The surface this nanobody covers on its target, a GNAT family acetyltransferase from Bacillota, is a stretch of β-strand with neighbouring helices and loops, where charged side chains lie among nonpolar ones. All structures and binding effects described here are computed, not measured.

Target sequence: MIESAKISLNFVKKEPFTGSYKGMRYRLHKGEDEIVTTVWPEPFCYEKTADELKTVKKFELTPEGKEEAVKWLNEEYESHFVRKL

Starting nanobody: QVQLVESGGGLVQAGGSLRLSCAASGSLVKLNLMGWYRQAPGKQRELVAAISYYGNTKYADSVKGRFTISRGNAKNTVYLQMNSLSVEDTAVYYCAASETYYPRRVDYEAGYNYWGQGTQVTVSS

Modelled complex:
């Protein structure tokens, strides 16, 4: 699972944070007053991935909002990136 | 927790125009997909137009070229400019929104978490 403790809110406030988890790529960046959290399938980076492949949700720019963003990343992984047959 | 408030509905003659507005209020949640649905008497509710976080728009075929969806600077406000109205556009128009933008489900009604109360648009011949 993606671990909240490894993602610094202070970093996200200054620069986009990107990562990958088992074929799901993700990015957290500061919008105007929120955390903009994006997921998309590999193999391309954020800038080379078409907007039509990006799922986005916003969270409060607070420690609690970061916890919610990471929870959402793990939920998106389980719901849409783990193949269930 | 999020309340969508529509305004701008009313009675208009065929060929006329109306501009609908929808504003989210009381929200701690950021909306990433907003749009308009309508329901005419005896018909199923249908998507009219939607606008994404990225500004991408989708329109029902029946309104293309006549209706324009746009987003206000406040982010949680959406407008629907309706031109060249006909009696077939008579319906209750609902503002709808989602916290999550799923790019391939813009017309998926169940994916919209928040709904307004609706505003009546009546086009007379």
């Amino acid at each position: 699972m993606i671990e909240s403790a490894k993602i610094s809110l202070n970093f996200v406030k200054k620069e986009p944070f990107t990562g990958s988890y088992k074929g799901m790529r993700y990015r957290l960046h500061k919008g105007e007053d929120e955390i903009v959290t994006t997921v998309w399938p590999e193999p391309f980076c954020y800038e080379k991935t078409a907007d039509e492949l990006k799922t986005v949700k916003k969270f409060e720019l607070t420690p609690e909002g970061k916890e919610e963003a990471v929870k959402w990343l793990n939920e998106e992984y389980e719901s849409h990136f783990v193949r269930k047959l | 927790q999020v309340q969508l408030v529509e305004s701008g509905g009313g009675l208009v003659q065929a060929g006329g125009s109306l501009r609908l507005s929808c504003a989210a209020s009381g929200s701690l949640v950021k909306l990433n997909l907003m749009g308009w649905y309508r329901q005419a008497p005896g018909k199923q509710r249908e998507l009219v137009a939607a606008i994404s976080y990225y500004g991408n728009t989708k329109y029902a075929d029946s309104v293309k070229g006549r209706f324009t969806i746009s987003r206000g600077n406040a982010k949680n406000t959406v407008y629907l400019q309706m031109n060249s109205l006909s009696v077939e556009d008579t319906a209750v128009y609902y503002c709808a929104a989602s916290e999550t933008y799923y790019p391939r489900r813009v017309d998926y009604e169940a994916g919209y978490n928040y709904w307004g109360q609706g505003t009546q648009v009546t086009v007379s011949s």

At the start, binder Asn32 in CDR1 and Tyr53 in CDR2 rest against target Val56 and Lys58, with binder Tyr54 beside target Asp51. CDR3 runs along the same strand and reaches target Trp72, Glu76 and His80. Each design is made from, and compared with, the template, meaning the best design so far.

Tyr101Asn with Arg104Pro, both in CDR3, is disfavored by the calculation. In the template, Tyr101 lies against target Val56 and shares a backbone hydrogen bond with it, while Arg104 only grazes target Glu52 and Leu53. The variant cannot be placed reliably, so neither the lost ring nor the proline's constraint can be singled out.

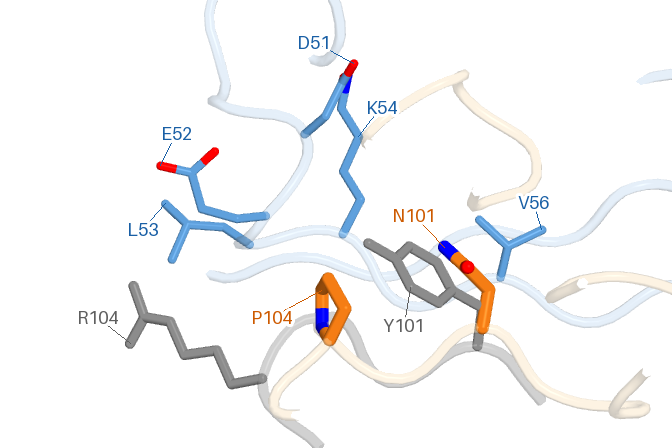
Tyr101Asn and Arg104Pro near target Glu52, Leu53 and Val56, with old side chains gray, new ones orange and target residues blue. Throughout, dashed lines are the polar contacts of just the one model drawn; some don't hold up in repeat predictions, and the text doesn't count them.

Thr100Gly with Pro103Lys weakens predicted binding. In CDR3, Thr100 sits against target Trp72, and Pro103 against the target stretch from Glu52 to Thr55. No dependable pose emerges for the variant. Both mutations add backbone freedom, which may loosen the loop.

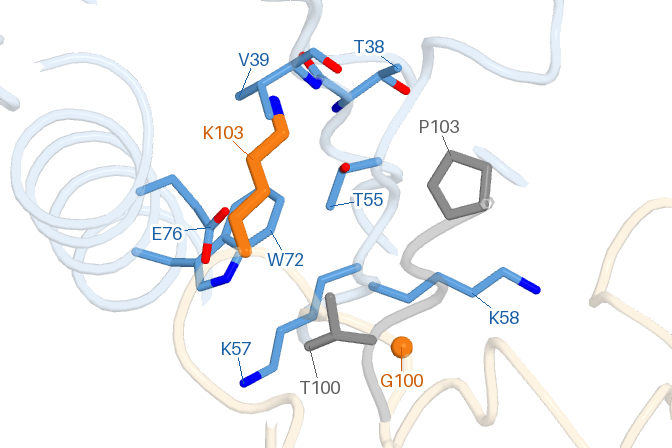
Thr100Gly and Pro103Lys, overlaid on the template's pose, with target Thr55, Lys57 and Trp72.

With Thr100Ile and Tyr101Arg, the modelled interaction gets weaker. The original residues touch target Trp72 and Val56 respectively, and where their replacements sit is uncertain. Isoleucine could in principle suit a tryptophan neighbour, but its effect is inseparable from that of the added charge.

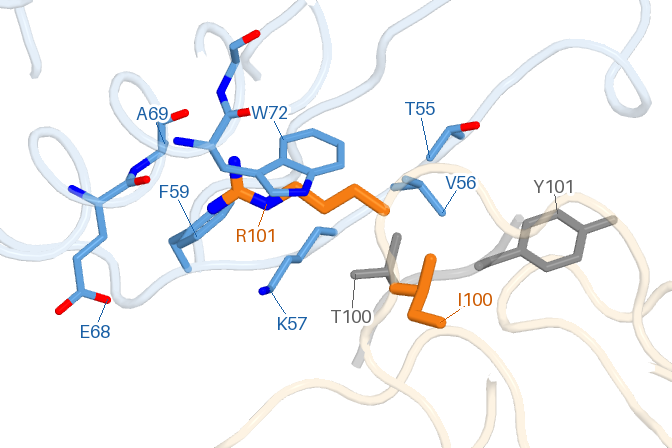
Thr100Ile and Tyr101Arg, overlaid on the template's pose, with target Val56, Lys57 and Trp72.

The calculation disfavors Asn32Tyr with Tyr53Glu. Both template residues lean on target Val56 and Lys58, and Tyr53 also covers target Val36. A carboxylate is plausibly a poor cover for valines, and tyrosine may crowd position 32, though there is no reliable pose to confirm either idea.

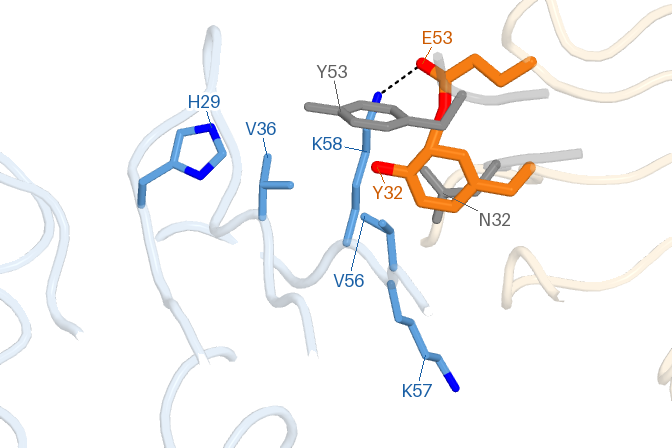
Asn32Tyr and Tyr53Glu beside target Val36, Val56 and Lys58.

Lys30Ser with Tyr54Lys makes predicted binding much stronger, and this design becomes the template. In CDR1, Lys30 has no stable partner, whereas Ser30 hydrogen-bonds to target Glu34, partly through backbone. In CDR2, Tyr54 lies across target Asp51, Lys54 and Val56, and the new lysine forms a salt bridge with Asp51 instead. Binder Leu28 and Val29 also settle against target Glu60, while Tyr53, Tyr101 and Pro103 give up some packing. The gain belongs to the pair of mutations.

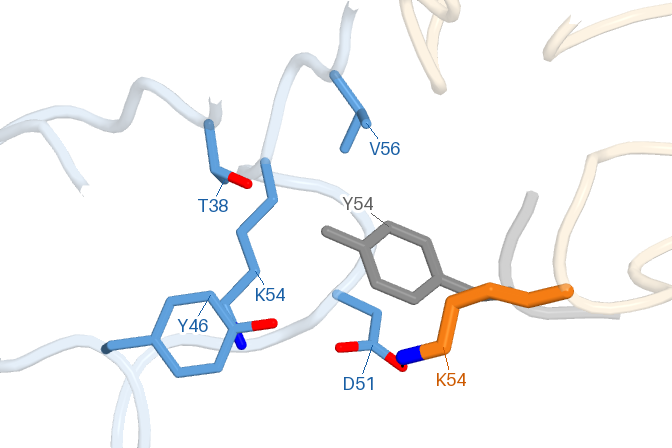
Tyr54Lys with target Asp51, Lys54 and Val56.

Arg104Tyr is strongly disfavored. The arginine brushes target Glu52 and Leu53, and the tyrosine meets target Thr55 and His80 just as lightly. Binder Pro103 gains packing, but Glu99 loses its salt bridge to target Lys57 and Val29 leaves target Glu60. The cost may therefore come from shifts elsewhere in the interface.

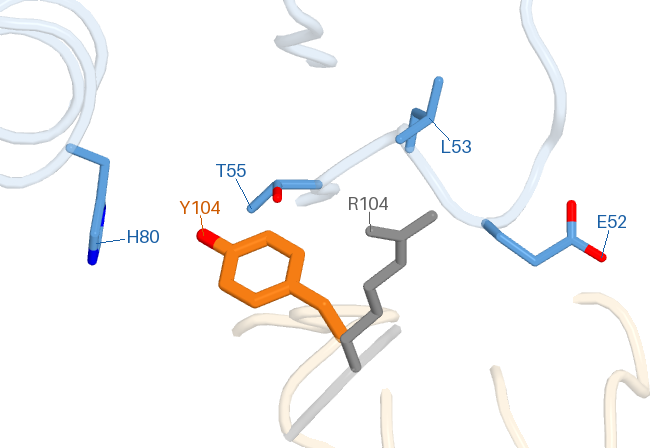
Arg104Tyr with target Glu52, Leu53, Thr55 and His80.

Tyr102His greatly weakens the modelled interaction. This CDR3 tyrosine fits against target Thr55, Glu76 and His80 and hydrogen-bonds to Glu76. The variant has no trustworthy pose, but the shorter histidine may be unable to reach that carboxylate.

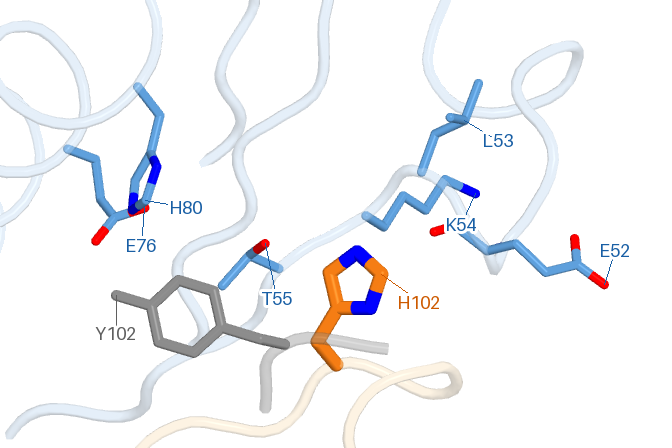
Tyr102His with target Thr55, Glu76 and His80.

Tyr102Arg is favored by the calculation and is carried forward. Arginine keeps the packing against target Thr55 and His80, hydrogen-bonds to His80 and replaces the hydrogen bond to Glu76 with a salt bridge. Its length and positive charge seem to suit this site, even though binder Thr100 loses touch with target Trp72.

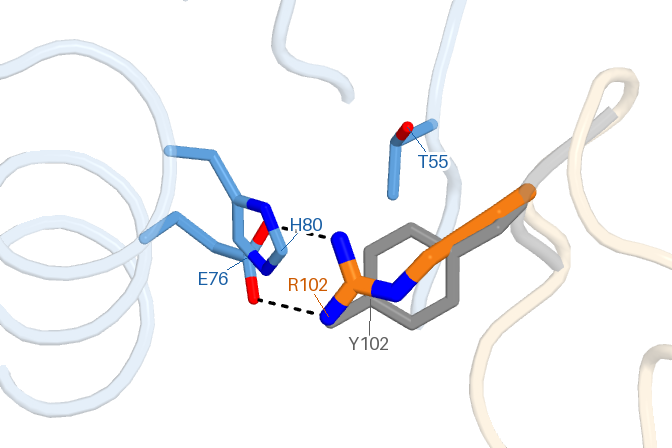
Tyr102Arg with target Thr55, Glu76 and His80.

Ser30Ile with Asn32Asp leaves predicted binding much weaker. In the template, Ser30 hydrogen-bonds to target Glu34 and Asn32 touches target Lys58. The variant's placement is unresolved. Isoleucine lacks serine's hydroxyl, and any attraction between aspartate and Lys58 is apparently not enough to rescue the pair.

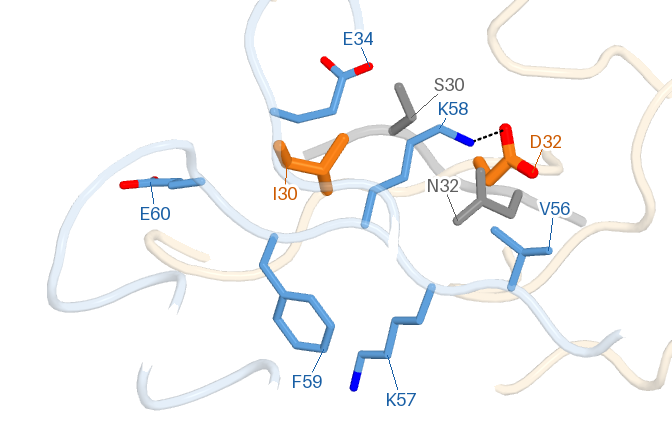
Ser30Ile and Asn32Asp near target Glu34 and Lys58.

Under Arg102Glu, the modelled interaction gets much weaker. Glutamate still touches target Thr55 but loses the salt bridge to Glu76 and the contacts with His80. Placing a negative charge near Glu76 probably turns attraction into repulsion.

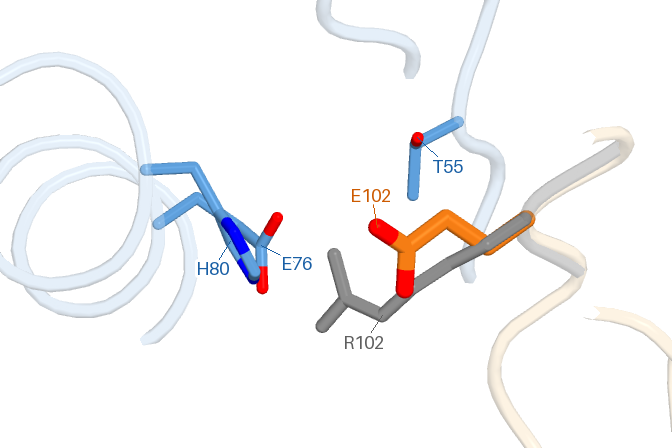
Arg102Glu with target Thr55, Glu76 and His80.

Tyr101Pro with Pro103Asp is heavily disfavored. Tyr101 pairs its backbone with that of target Val56, and Pro103 rests on target Glu52 and Lys54. Proline has no amide hydrogen and could disrupt the pairing, while aspartate could be repelled by Glu52. Both are inferences, since the variant finds no convincing pose.

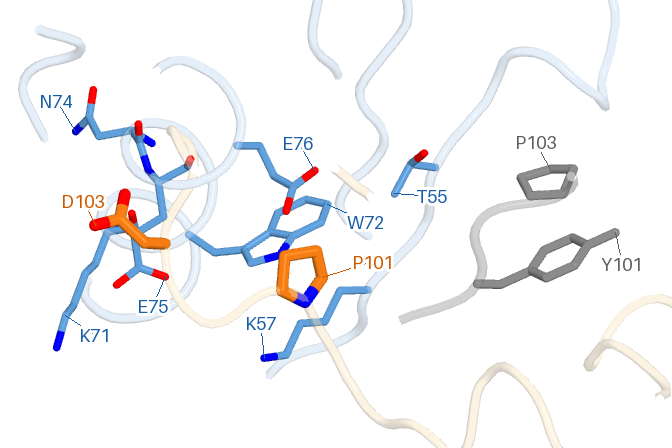
Tyr101Pro and Pro103Asp, overlaid on the template's pose, with target Thr55, Lys57, Trp72 and Glu76.

Val29Met with Pro103Glu sharply weakens predicted binding. Val29 in CDR1 nestles against target Lys58 and Phe59, where a longer methionine may fit poorly. Position 103 again trades its ring for an acid near target Glu52. With the new contacts undetermined, either mutation could be responsible.

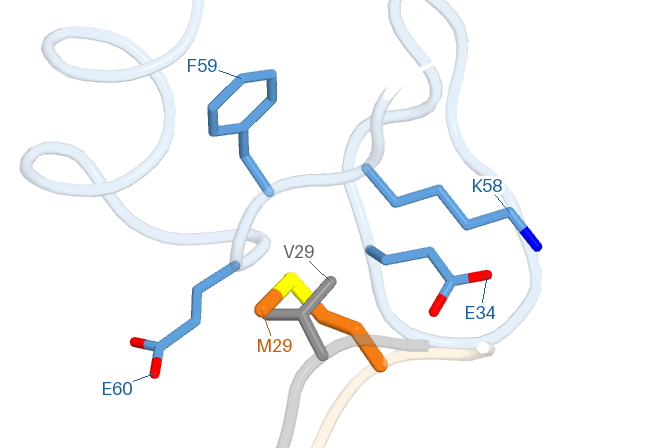
Val29Met with target Glu34, Lys58, Phe59 and Glu60.

The calculation disfavors Lys54Arg with Arg104His. Arg54 keeps the salt bridge to target Asp51, packs against it and adds a hydrogen bond to target Tyr46. His104 turns a glancing contact with target Glu52 into packing and a hydrogen bond to its backbone. These added contacts do not explain the result.

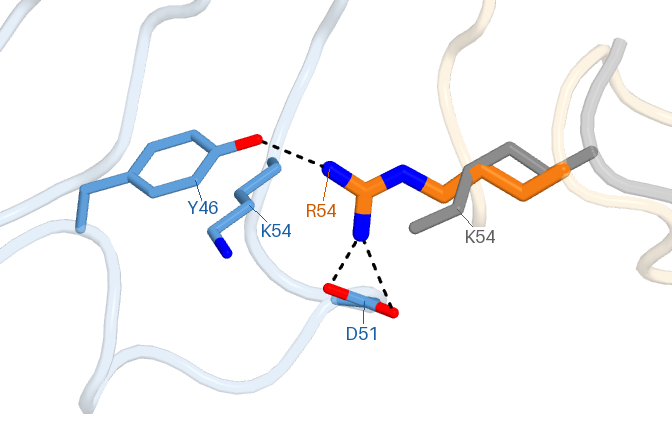
Lys54Arg in the binder, with target Tyr46, Asp51 and Lys54.

Glu99Asp leaves predicted binding about the same, and the template keeps its glutamate. Either acid lies against target Lys57 and forms a salt bridge with it, so this CDR3 position appears to tolerate a shorter side chain of the same charge.

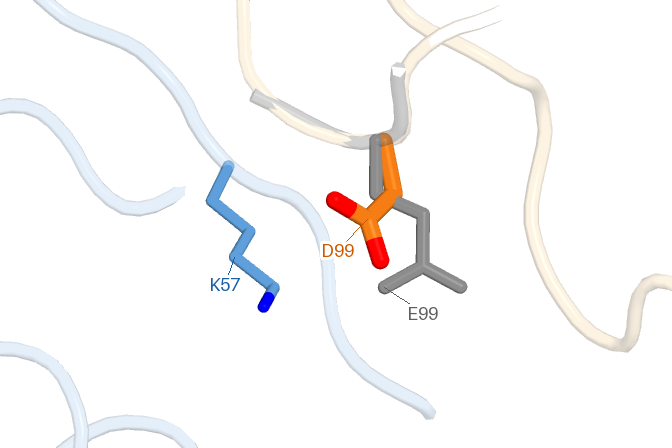
Glu99Asp beside target Lys57.

Asn32Pro makes the modelled interaction much stronger and joins the template. Asparagine rests against target Lys58, whereas proline only skims Val56 and Lys58. Nearby, binder Ser30 gains a hydrogen bond to Lys58, while Glu99 loses its packing on target Lys57 but keeps the salt bridge. Proline's own contacts hardly account for the gain, so it may act by holding CDR1 in a suitable shape.

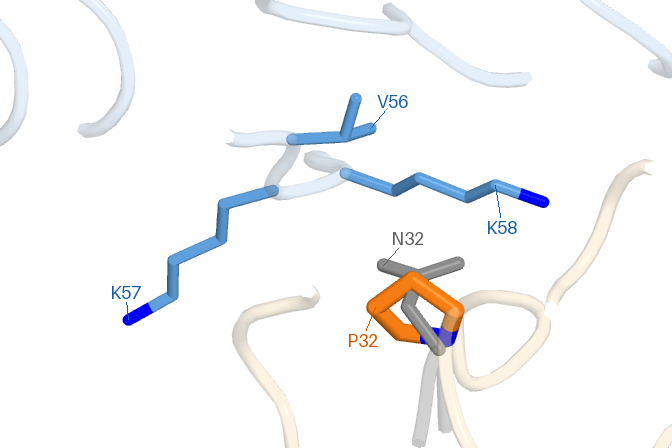
Asn32Pro with target Val56, Lys57 and Lys58.

Pro32Leu with Arg102Tyr is strongly disfavored by the calculation. Leucine lies along target Val56, Lys57 and Lys58, touching more than proline does, yet binder Ser30 and Tyr53 lose their contacts with Lys58. Tyr102 returns to a hydrogen bond with target Glu76 in place of the salt bridge, and binder Arg105 gains one to target His80. The earlier comparison at 102 suggests that tyrosine explains part of the loss, and a freer CDR1 may add to it.

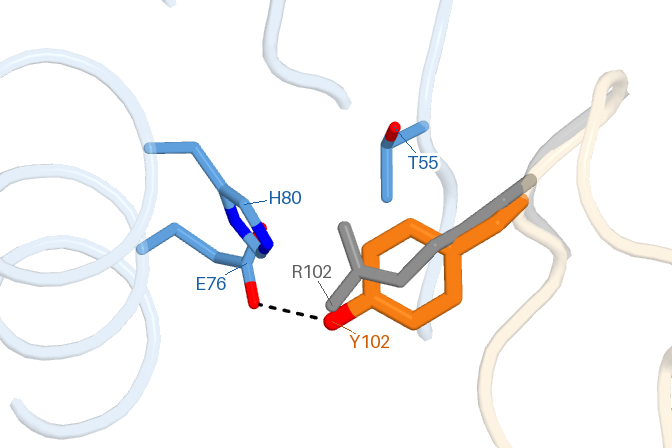
Arg102Tyr with target Thr55, Glu76 and His80.

With Lys54Phe, predicted binding is much weaker. The ring spreads over target Asp51, Lys54 and Val56, as the starting tyrosine does, and the salt bridge disappears. CDR1 also shifts: Ser27 and Leu28 gain contacts, but Val29 moves off target Lys58, Phe59 and Glu60 and touches Glu32. A bulky ring in CDR2 may disturb how the neighbouring loop is seated.

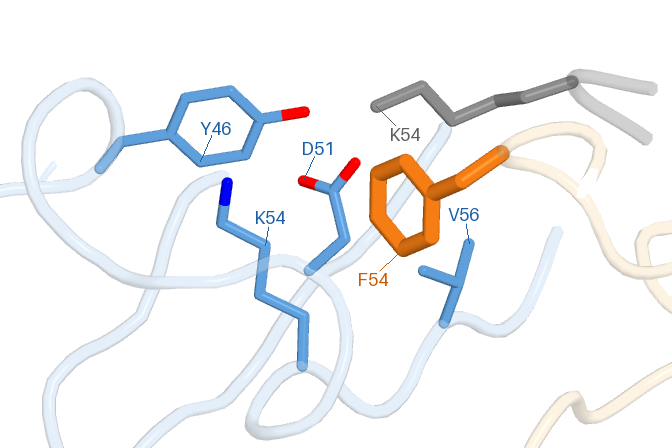
Lys54Phe in the binder, with target Tyr46, Asp51, Lys54 and Val56.

Lys54Val leaves the modelled interaction essentially unchanged, and lysine stays in the template. Valine gives up the salt bridge to target Asp51 and makes no lasting contact of its own. The bridge thus seems dispensable, which points to bulk as the likelier problem with phenylalanine.

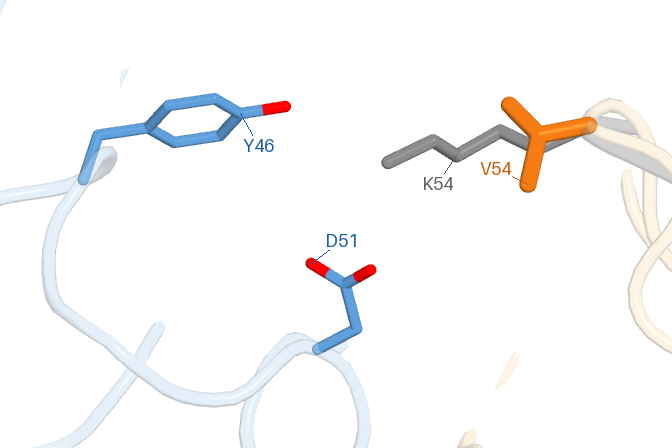
Lys54Val with target Tyr46 and Asp51.

Leu28Ile with Val29Ser greatly weakens predicted binding. Isoleucine touches target Glu60 as leucine does. Val29 fits among target Glu34, Lys58, Phe59 and Glu60, but serine retains only Glu34, and binder Ser30 loses its hydrogen bonds to Glu34 and Lys58. This suggests that valine braces the loop, although the two mutations are not tested separately.

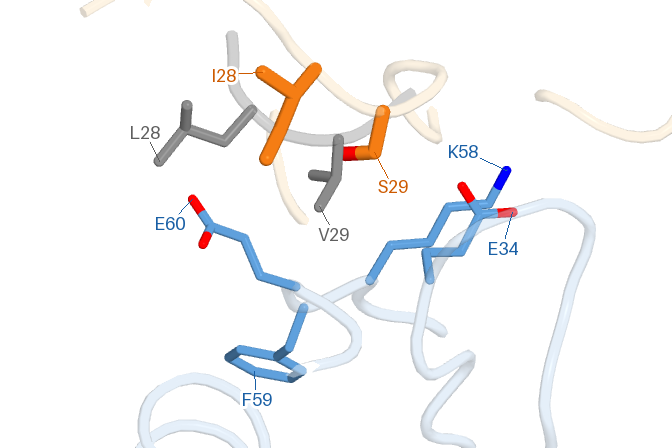
Leu28Ile and Val29Ser with target Glu34, Lys58, Phe59 and Glu60.

The best design overall carries Lys30Ser, Asn32Pro, Tyr54Lys and Tyr102Arg. Its predicted binding is much stronger than that of the start, and its interface is modelled with confidence.

Final nanobody: QVQLVESGGGLVQAGGSLRLSCAASGSLVSLPLMGWYRQAPGKQRELVAAISYKGNTKYADSVKGRFTISRGNAKNTVYLQMNSLSVEDTAVYYCAASETYRPRRVDYEAGYNYWGQGTQVTVSS

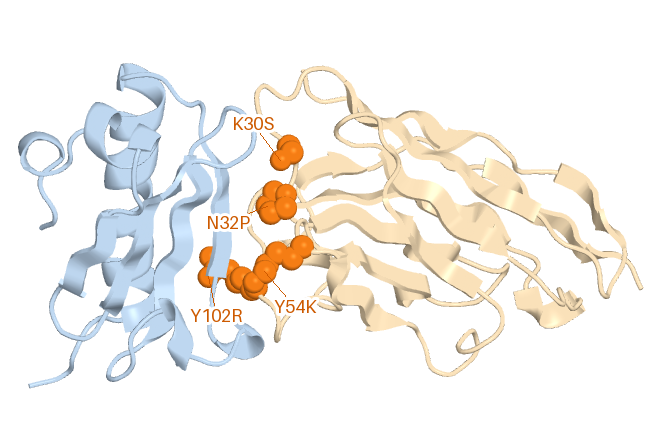
The whole complex, with the target pale blue, the binder pale orange and side chains that differ from the start as orange spheres.

Against this target, the predictions favor a CDR1 seated on target Glu34 and the stretch from Lys58 to Glu60. That means nonpolar side chains at binder positions 28 and 29, a small hydrogen-bonding serine at 30 and a rigid proline at 32. In CDR2, Tyr53 covers target Val56 and Lys58, while position 54 does about equally well with lysine or valine. In CDR3, they favor an acid of either length at 99 facing target Lys57, a backbone at 101 that can pair with target Val56, and arginine at 102 facing target Glu76, with Pro103 and Arg104 retained beside target Glu52.

The clearest choices to avoid, each disfavored on its own, are phenylalanine at 54, histidine or glutamate at 102 and tyrosine at 104. Replacing Val29, Ser30, Tyr53, Thr100, Tyr101 or Pro103 also fares poorly in the calculation, though that evidence comes only from paired mutations. Added contacts at one position are a poor guide to predicted binding, especially when CDR1 loses its own in exchange.